# Minibinder variants against a DUF2384 domain protein

The target was a DUF2384 domain-containing protein from Gammaproteobacteria, and the sequence used may represent a single domain of it.

Target sequence: MTVSRGDFQLSPEQRRFRDLITPYSYLTRYWDWEARCLDEPGLEQAMGVFSHGERIMAAFFRNVWCGSDQAPLGLVDAVRTLDSEDLAIIVGWMRDPFFP

Starting minibinder, 89 residues: SLPFTLEELAELLRLFIAGKVEEAERRIQELIKELTASEAKELLKFLRKFSEENGVILAIIMAGNGKEYRIKFRKGEKVIRVRIKVVPN

The site centred on a short target strand, Arg36 to Asp39, and the nearby helical residues Trp65 and Cys66. The binder's first strand paired with that target strand through backbone hydrogen bonds, while its third helix and its second and third strands supplied the surrounding contacts.

All structures and binding outcomes here came from computed models of the complex, not from measurements. Each variant carried binder substitutions made on the best design so far, called the baseline, and was compared with it.

## The paired strand and its neighbours

I60H+R74Y greatly reduced predicted binding relative to the starting design. Binder Ile60 had paired with target Arg36 and Leu38 while resting against Cys37, and binder Arg74 had lain against target Phe99. The variant could not be placed reliably, leaving no new contacts to show which substitution mattered.

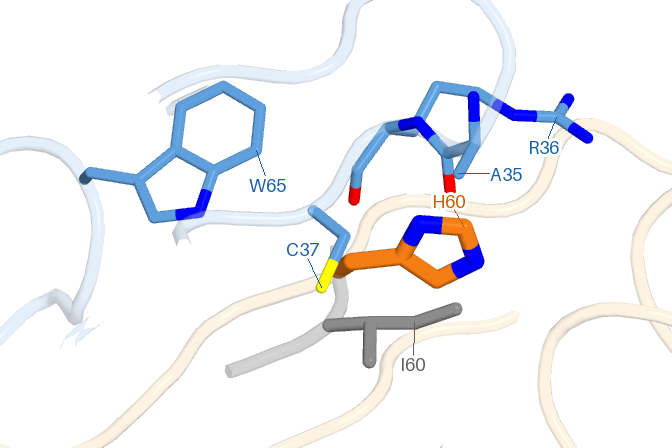
I60H beside target Ala35, Arg36, Cys37 and Trp65, with the old side chain gray, the new one orange and target residues blue. Throughout, dashed lines are the polar contacts of just the one model drawn; some don't hold up in repeat predictions, and the text doesn't count them.

A63L+G64P underperformed by a wide margin in silico. Binder Ala63 and Gly64, where the first strand ran into a loop, had only grazed the target around Pro41, yet no dependable complex emerged. A larger side chain or proline's restricted backbone may have disturbed this turn.

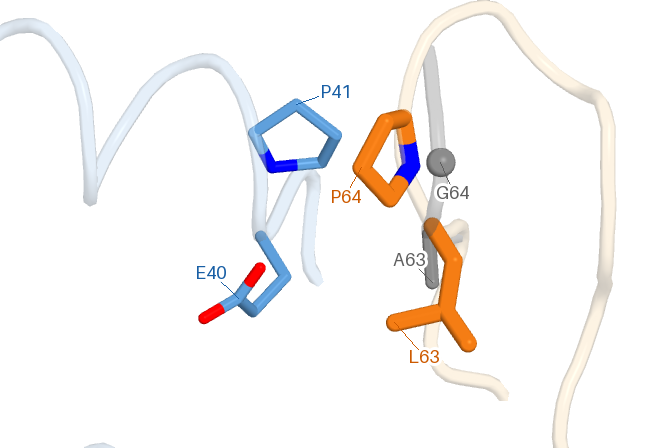
A63L+G64P next to target Glu40 and Pro41.

R48V+E52D+M62R left predicted binding essentially unchanged. Binder Arg62 kept the strand pairing and formed a salt bridge with target Asp39. Binder Val48 lacked arginine's hydrogen bond to target Ala35, and binder Asp52 still bridged to target Arg36 but no longer reached Gln9. Packing on target Phe99 also disappeared. Gains and losses may have cancelled, and the starting design remained the baseline.

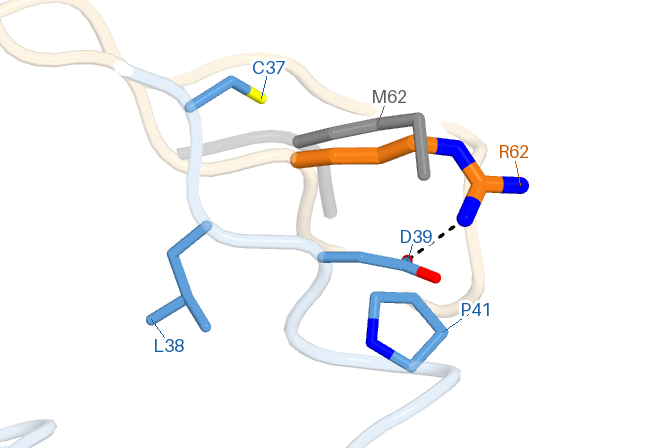
M62R among target Cys37, Leu38, Asp39 and Pro41.

I61S+R74K was predicted to impair binding severely. Binder Ile61 had nestled among target Leu38, Glu40, Trp65 and Cys66, a partly hydrophobic patch that a small, polar serine would probably cover poorly. The variant had no trustworthy placement, however, and replacing the arginine beside target Phe99 may also have contributed.

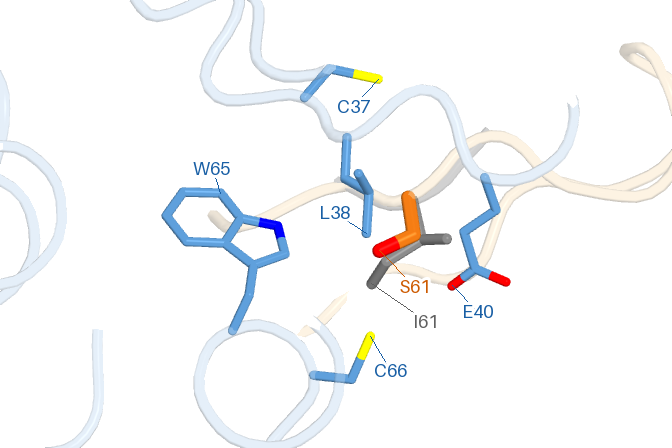
I61S with target Leu38, Glu40, Trp65 and Cys66.

With E52D+I60M+K72G, predicted binding was sharply reduced, and the binder's position became uncertain. Glycine removed the lysine side chain that had hydrogen-bonded to the backbone of target Trp65 and Pro100, while methionine put a flexible chain beside target Cys37. These seemed likelier causes than E52D, which had already appeared in a neutral variant.

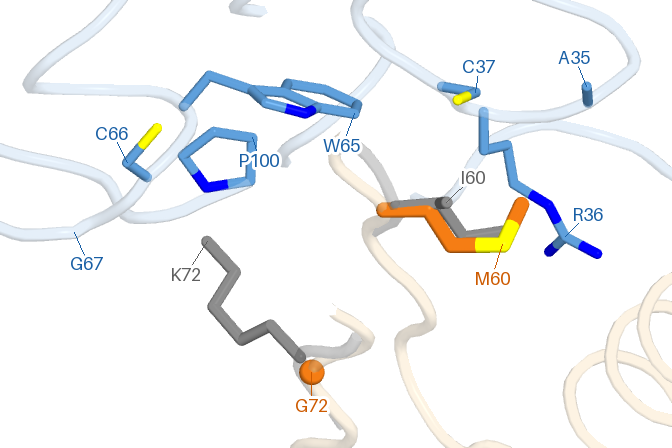
I60M+K72G near target Arg36, Cys37, Trp65 and Pro100.

L58N+R81W heavily underperformed in silico and gave no credible complex. The backbone of binder Leu58 had bonded to target Gln14, and binder Arg81 to the backbone of target Cys66 and Gly67. Asparagine generally suits strands poorly, and tryptophan has fewer hydrogen-bond donors than arginine, so either could have been responsible.

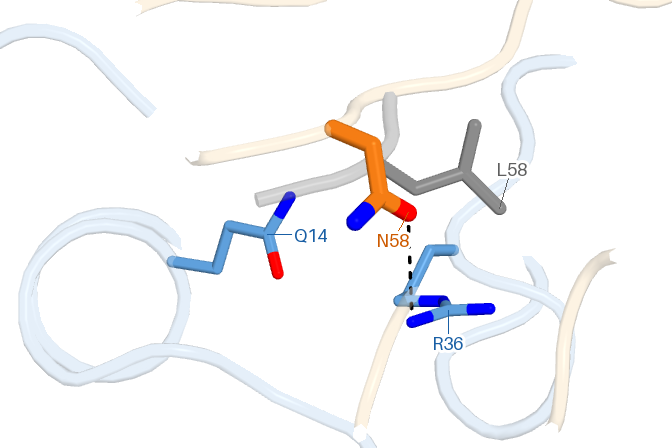
L58N beside target Gln14 and Arg36.

I60V+I61V improved predicted binding and became the baseline. Binder Val60 kept the contacts of isoleucine, while binder Val61 held target Leu38 and Glu40 but stopped packing against Trp65 and Cys66. Binder Ser51 also lost its hydrogen bond to target Arg36. Valine preserved the beta-branched shape that suits strands, but the contacts did not explain the gain.

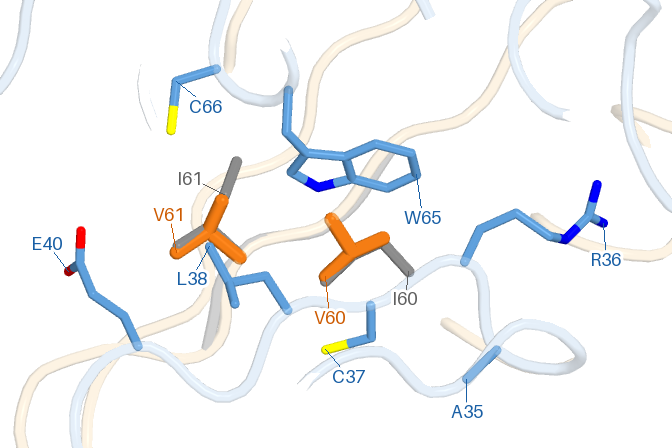
I60V+I61V facing target Cys37, Leu38, Glu40, Trp65 and Cys66.

I57T+V60I outperformed that baseline in silico. Binder Thr57 lay against target Ser11 and Gln14 but no longer Glu13, and may have suited these polar surroundings better than isoleucine. Binder Ser51 regained its bond to target Arg36, while binder Glu52 eased away from target Gln9. Both substitutions were kept, so the new baseline differed from the start by I57T+I61V.

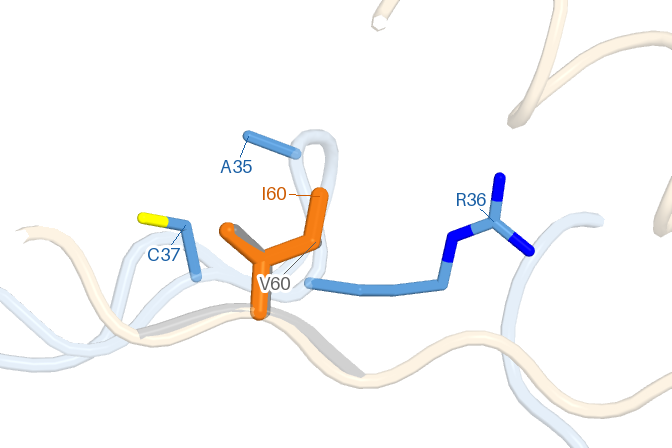
V60I alongside target Ala35, Arg36 and Cys37.

## Around target Trp65 and Cys66

A63I+R81K reduced predicted binding. Binder Lys81 only brushed target Cys66, where arginine had bonded to the backbone of both Cys66 and Gly67, possibly because of its longer reach and broader head group. Binder Ile63 gained no real packing, and the salt bridge between binder Arg70 and target Glu40 was lost.

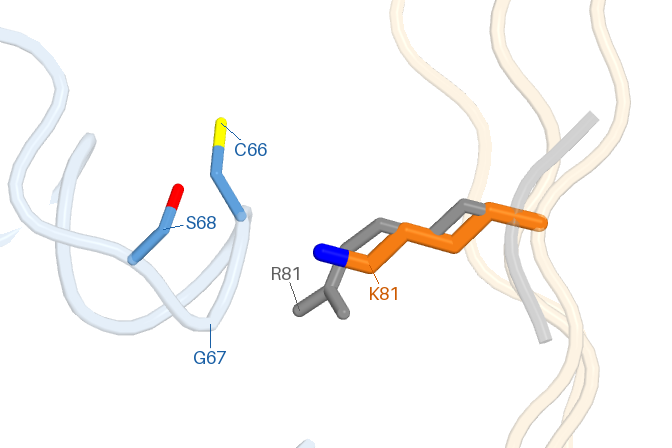
R81K near target Cys66, Gly67 and Ser68.

A59Y+N65Y was predicted to impair binding greatly. Binder Ala59 had sat against target Trp65, where there may have been too little room for an aromatic ring. Binder Asn65 had scarcely met target Pro41. With no reliable model of the complex, crowding remained an inference.

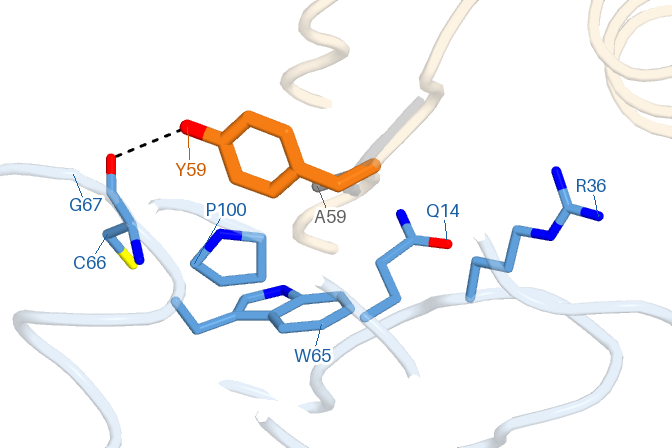
A59Y among target Gln14, Arg36, Trp65 and Pro100.

Predicted binding was much reduced by E52L+K72A. Binder Ala72 made no lasting contact in place of lysine's bonds to target Trp65 and Pro100, and binder Arg81 lost its bond to target Gly67. Binder position 52 touched the target only lightly before and after, although packing on target Arg36 passed from binder Arg48 to Leu58. The missing hydrogen bonds offered a plausible explanation.

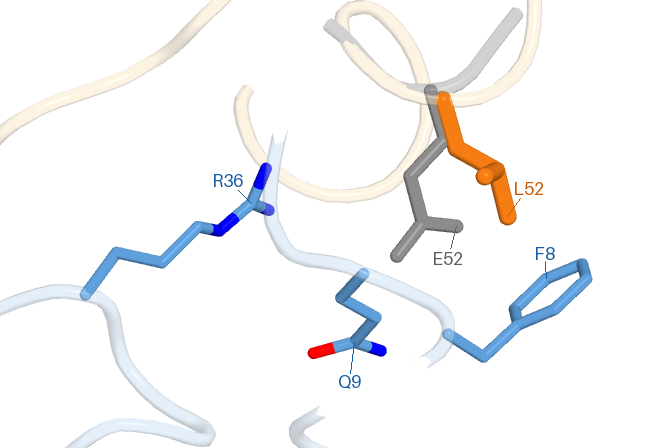
E52L beside target Phe8, Gln9 and Arg36.

I60W+V61K+K72I underperformed drastically in silico, with no convincing bound arrangement. It brought a bulky ring to the position facing target Cys37, put a charge near target Leu38 and removed the amine that had bonded to target Trp65 and Pro100. Any of these could have disrupted the interface.

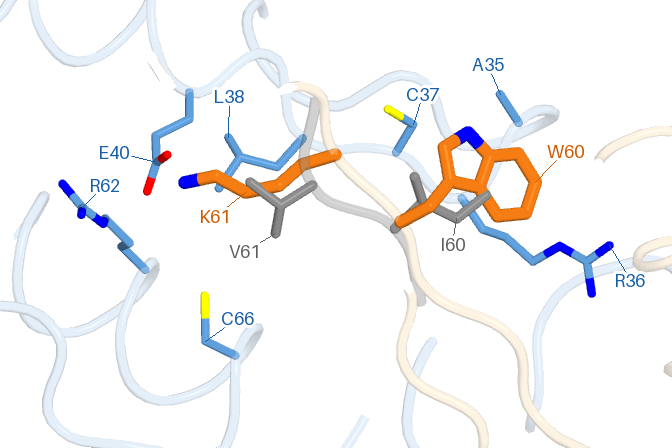
I60W+V61K, laid onto the earlier design's pose, near target Cys37, Leu38, Glu40 and Cys66.

## Around target Arg36 and Gln14

R48V+V56I+L58V greatly improved predicted binding, and all three substitutions entered the baseline. Binder Arg48 had held its positive charge close to target Arg36. Valine kept the packing there without the charge, though hydrogen bonds to target Ala35 and, from binder Ser51, to target Arg36 were lost. Binder Glu52 now also packed against that arginine.

Binder Val58 retained the backbone bond to target Gln14, and binder Ile56 made no persistent contact. Relief of charge repulsion was a reasonable explanation, but R48V had also been part of a neutral variant and could not take the credit alone.

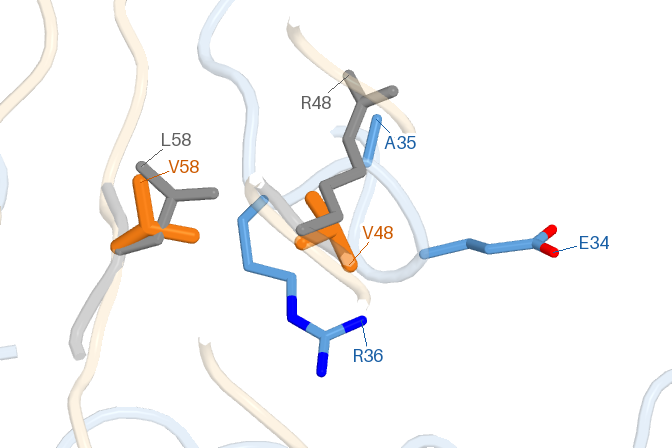
R48V+L58V near target Glu34, Ala35 and Arg36.

A59F+G64L strongly underperformed the new baseline in silico and could not be positioned with confidence. Like tyrosine, phenylalanine may have been too large for alanine's place against target Trp65. Replacing the binder's flexible Gly64, near target Pro41, could also have strained the loop.

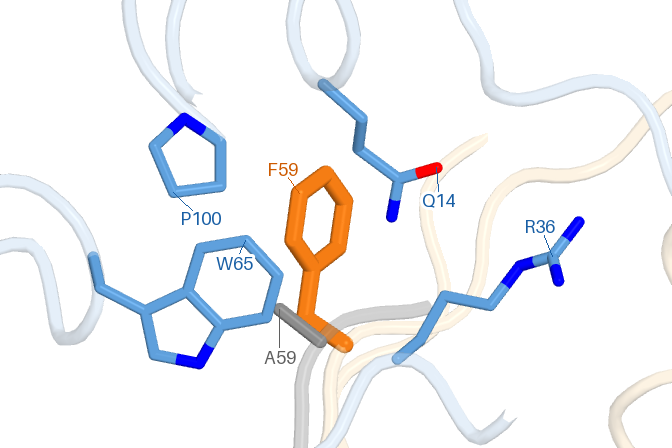
A59F with target Gln14, Arg36, Trp65 and Pro100.

A59G+V61I+R74I was predicted to impair binding substantially. Binder Gly59 only skimmed target Trp65, binder Ile74 hardly reached target Phe99, and binder Arg81 lost its bond to target Gly67. Binder Ile61 regained target Trp65 and Cys66 but gave up Leu38. Alanine's methyl group may have filled a small space that glycine left empty, although no variant tested this alone.

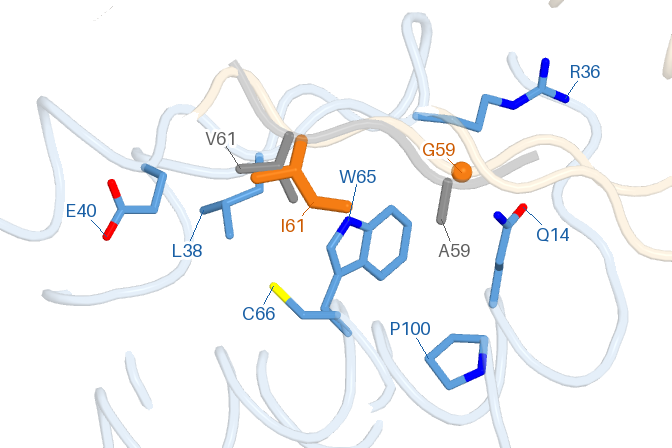
V61I+A59G among target Gln14, Leu38, Glu40, Trp65 and Cys66.

For V58K+R81I, predicted binding was greatly reduced. Binder Lys58 kept the backbone bond to target Gln14 but brought a positive charge near target Arg36, which lost its packing with binder Val48 and Glu52. Binder Ile81 could not replace arginine's bonds to target Cys66 and Gly67. Repulsion and lost hydrogen bonds may both have counted.

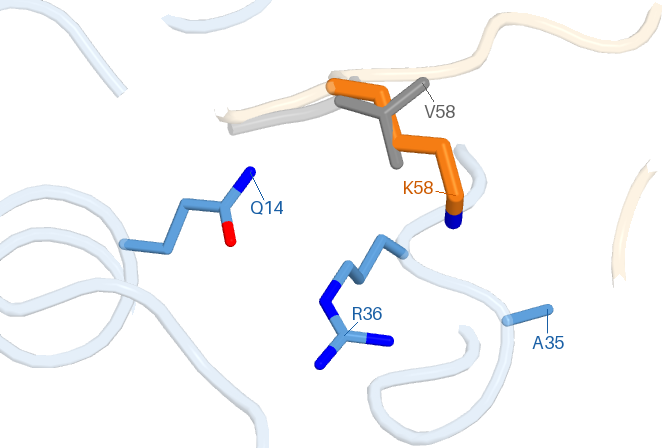
V58K beside target Gln14, Ala35 and Arg36.

N65V+R74L underperformed markedly in silico, and the binder shifted on the target. Binder Leu74 merely grazed target Gln14, whereas arginine had rested on target Phe99, and binder Val65 had no stable contact. Binder Glu52 stopped packing on target Arg36, and binder Arg81 let go of target Gly67. The long side chain at binder position 74 may have helped set the orientation.

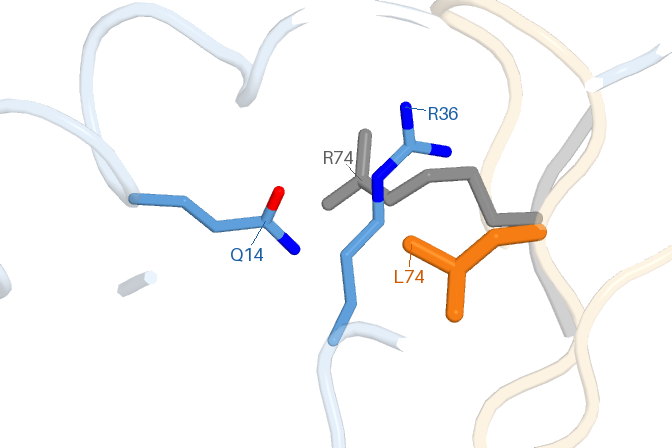
R74L near target Gln14 and Arg36, with the old binder laid onto the new pose.

## Opposite target Cys37

I60Y+M62Y sharply reduced predicted binding. The strand pairing survived, and binder Tyr60 spread over target Ala35, Arg36 and Cys37, while binder Arg70 gained a hydrogen bond to target Gln70. However, binder Tyr62 lacked methionine's packing on target Asp39 and Pro41, and binder Glu52 no longer lay against target Arg36. These losses may have outweighed the added contacts.

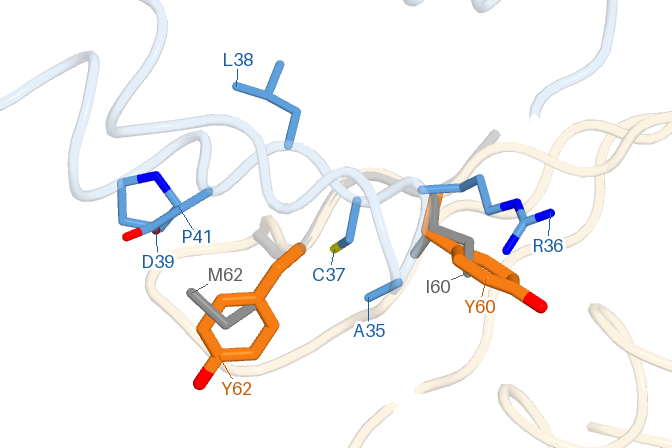
I60Y+M62Y along target Ala35 to Asp39 and Pro41.

V48K+I60E was predicted to impair binding severely. Binder Glu60 kept the contacts of isoleucine, but binder Lys48 made only glancing contact with target Gln9 and Arg36. Binder Glu52 lost both its packing and its salt bridge with that arginine. A positive charge near target Arg36, or a partly buried carboxylate against target Cys37, could have been costly.

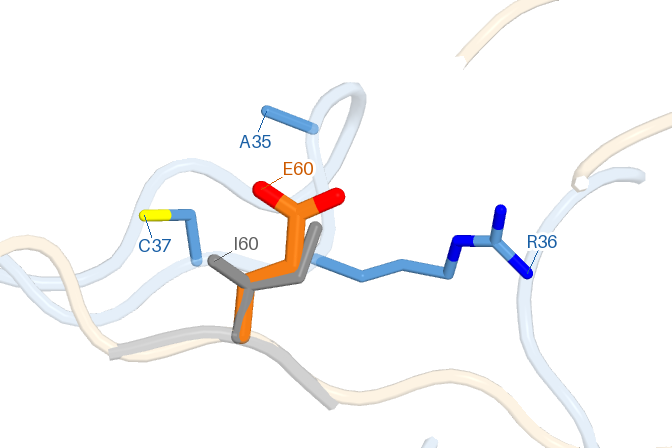
I60E facing target Ala35, Arg36 and Cys37.

## The interface as a whole

The best design carried R48V+V56I+I57T+L58V+I61V. It far outperformed the starting design in silico, and its interface was predicted with confidence.

Final sequence: SLPFTLEELAELLRLFIAGKVEEAERRIQELIKELTASEAKELLKFLVKFSEENGITVAIVMAGNGKEYRIKFRKGEKVIRVRIKVVPN

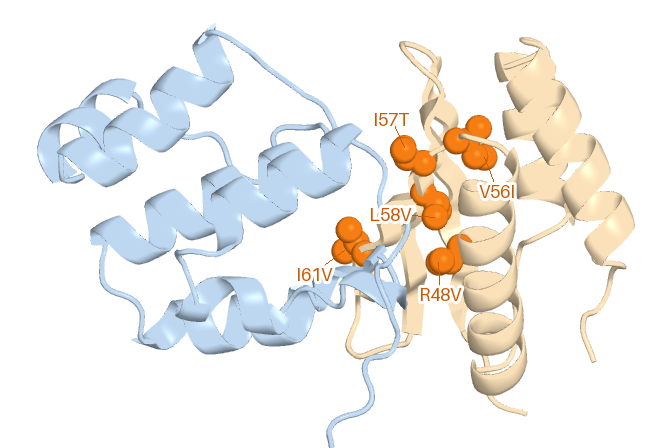
The final complex, with the target pale blue, the binder pale orange and side chains that differ from the start as orange spheres.

The predictions favored a binder strand that paired with target Arg36, Leu38 and Glu40 through the backbone of binder positions 60 and 62. Its preferred side chains were uncharged and mostly compact: threonine at 57, valine at 58, alanine at 59, isoleucine or valine at 60, and valine at 61. Binder Met62 covered target Asp39 and Pro41, with arginine tolerated in one combination.

Around that strand, the models favored binder Val48 and Glu52 beside target Arg36, giving it a neutral packing surface and an opposite charge. They also favored keeping the binder's long basic residues: Arg70 for target Glu40, Arg74 for target Phe99, and Lys72 and Arg81 as donors to the target backbone.

Because substitutions always came in groups, these preferences were inferences. On that basis, the predictions argued against aromatic residues at binder positions 59, 60 and 62, glycine at 59, polar or charged residues at 60 and 61, replacement of binder Gly64, and positive charge close to target Arg36.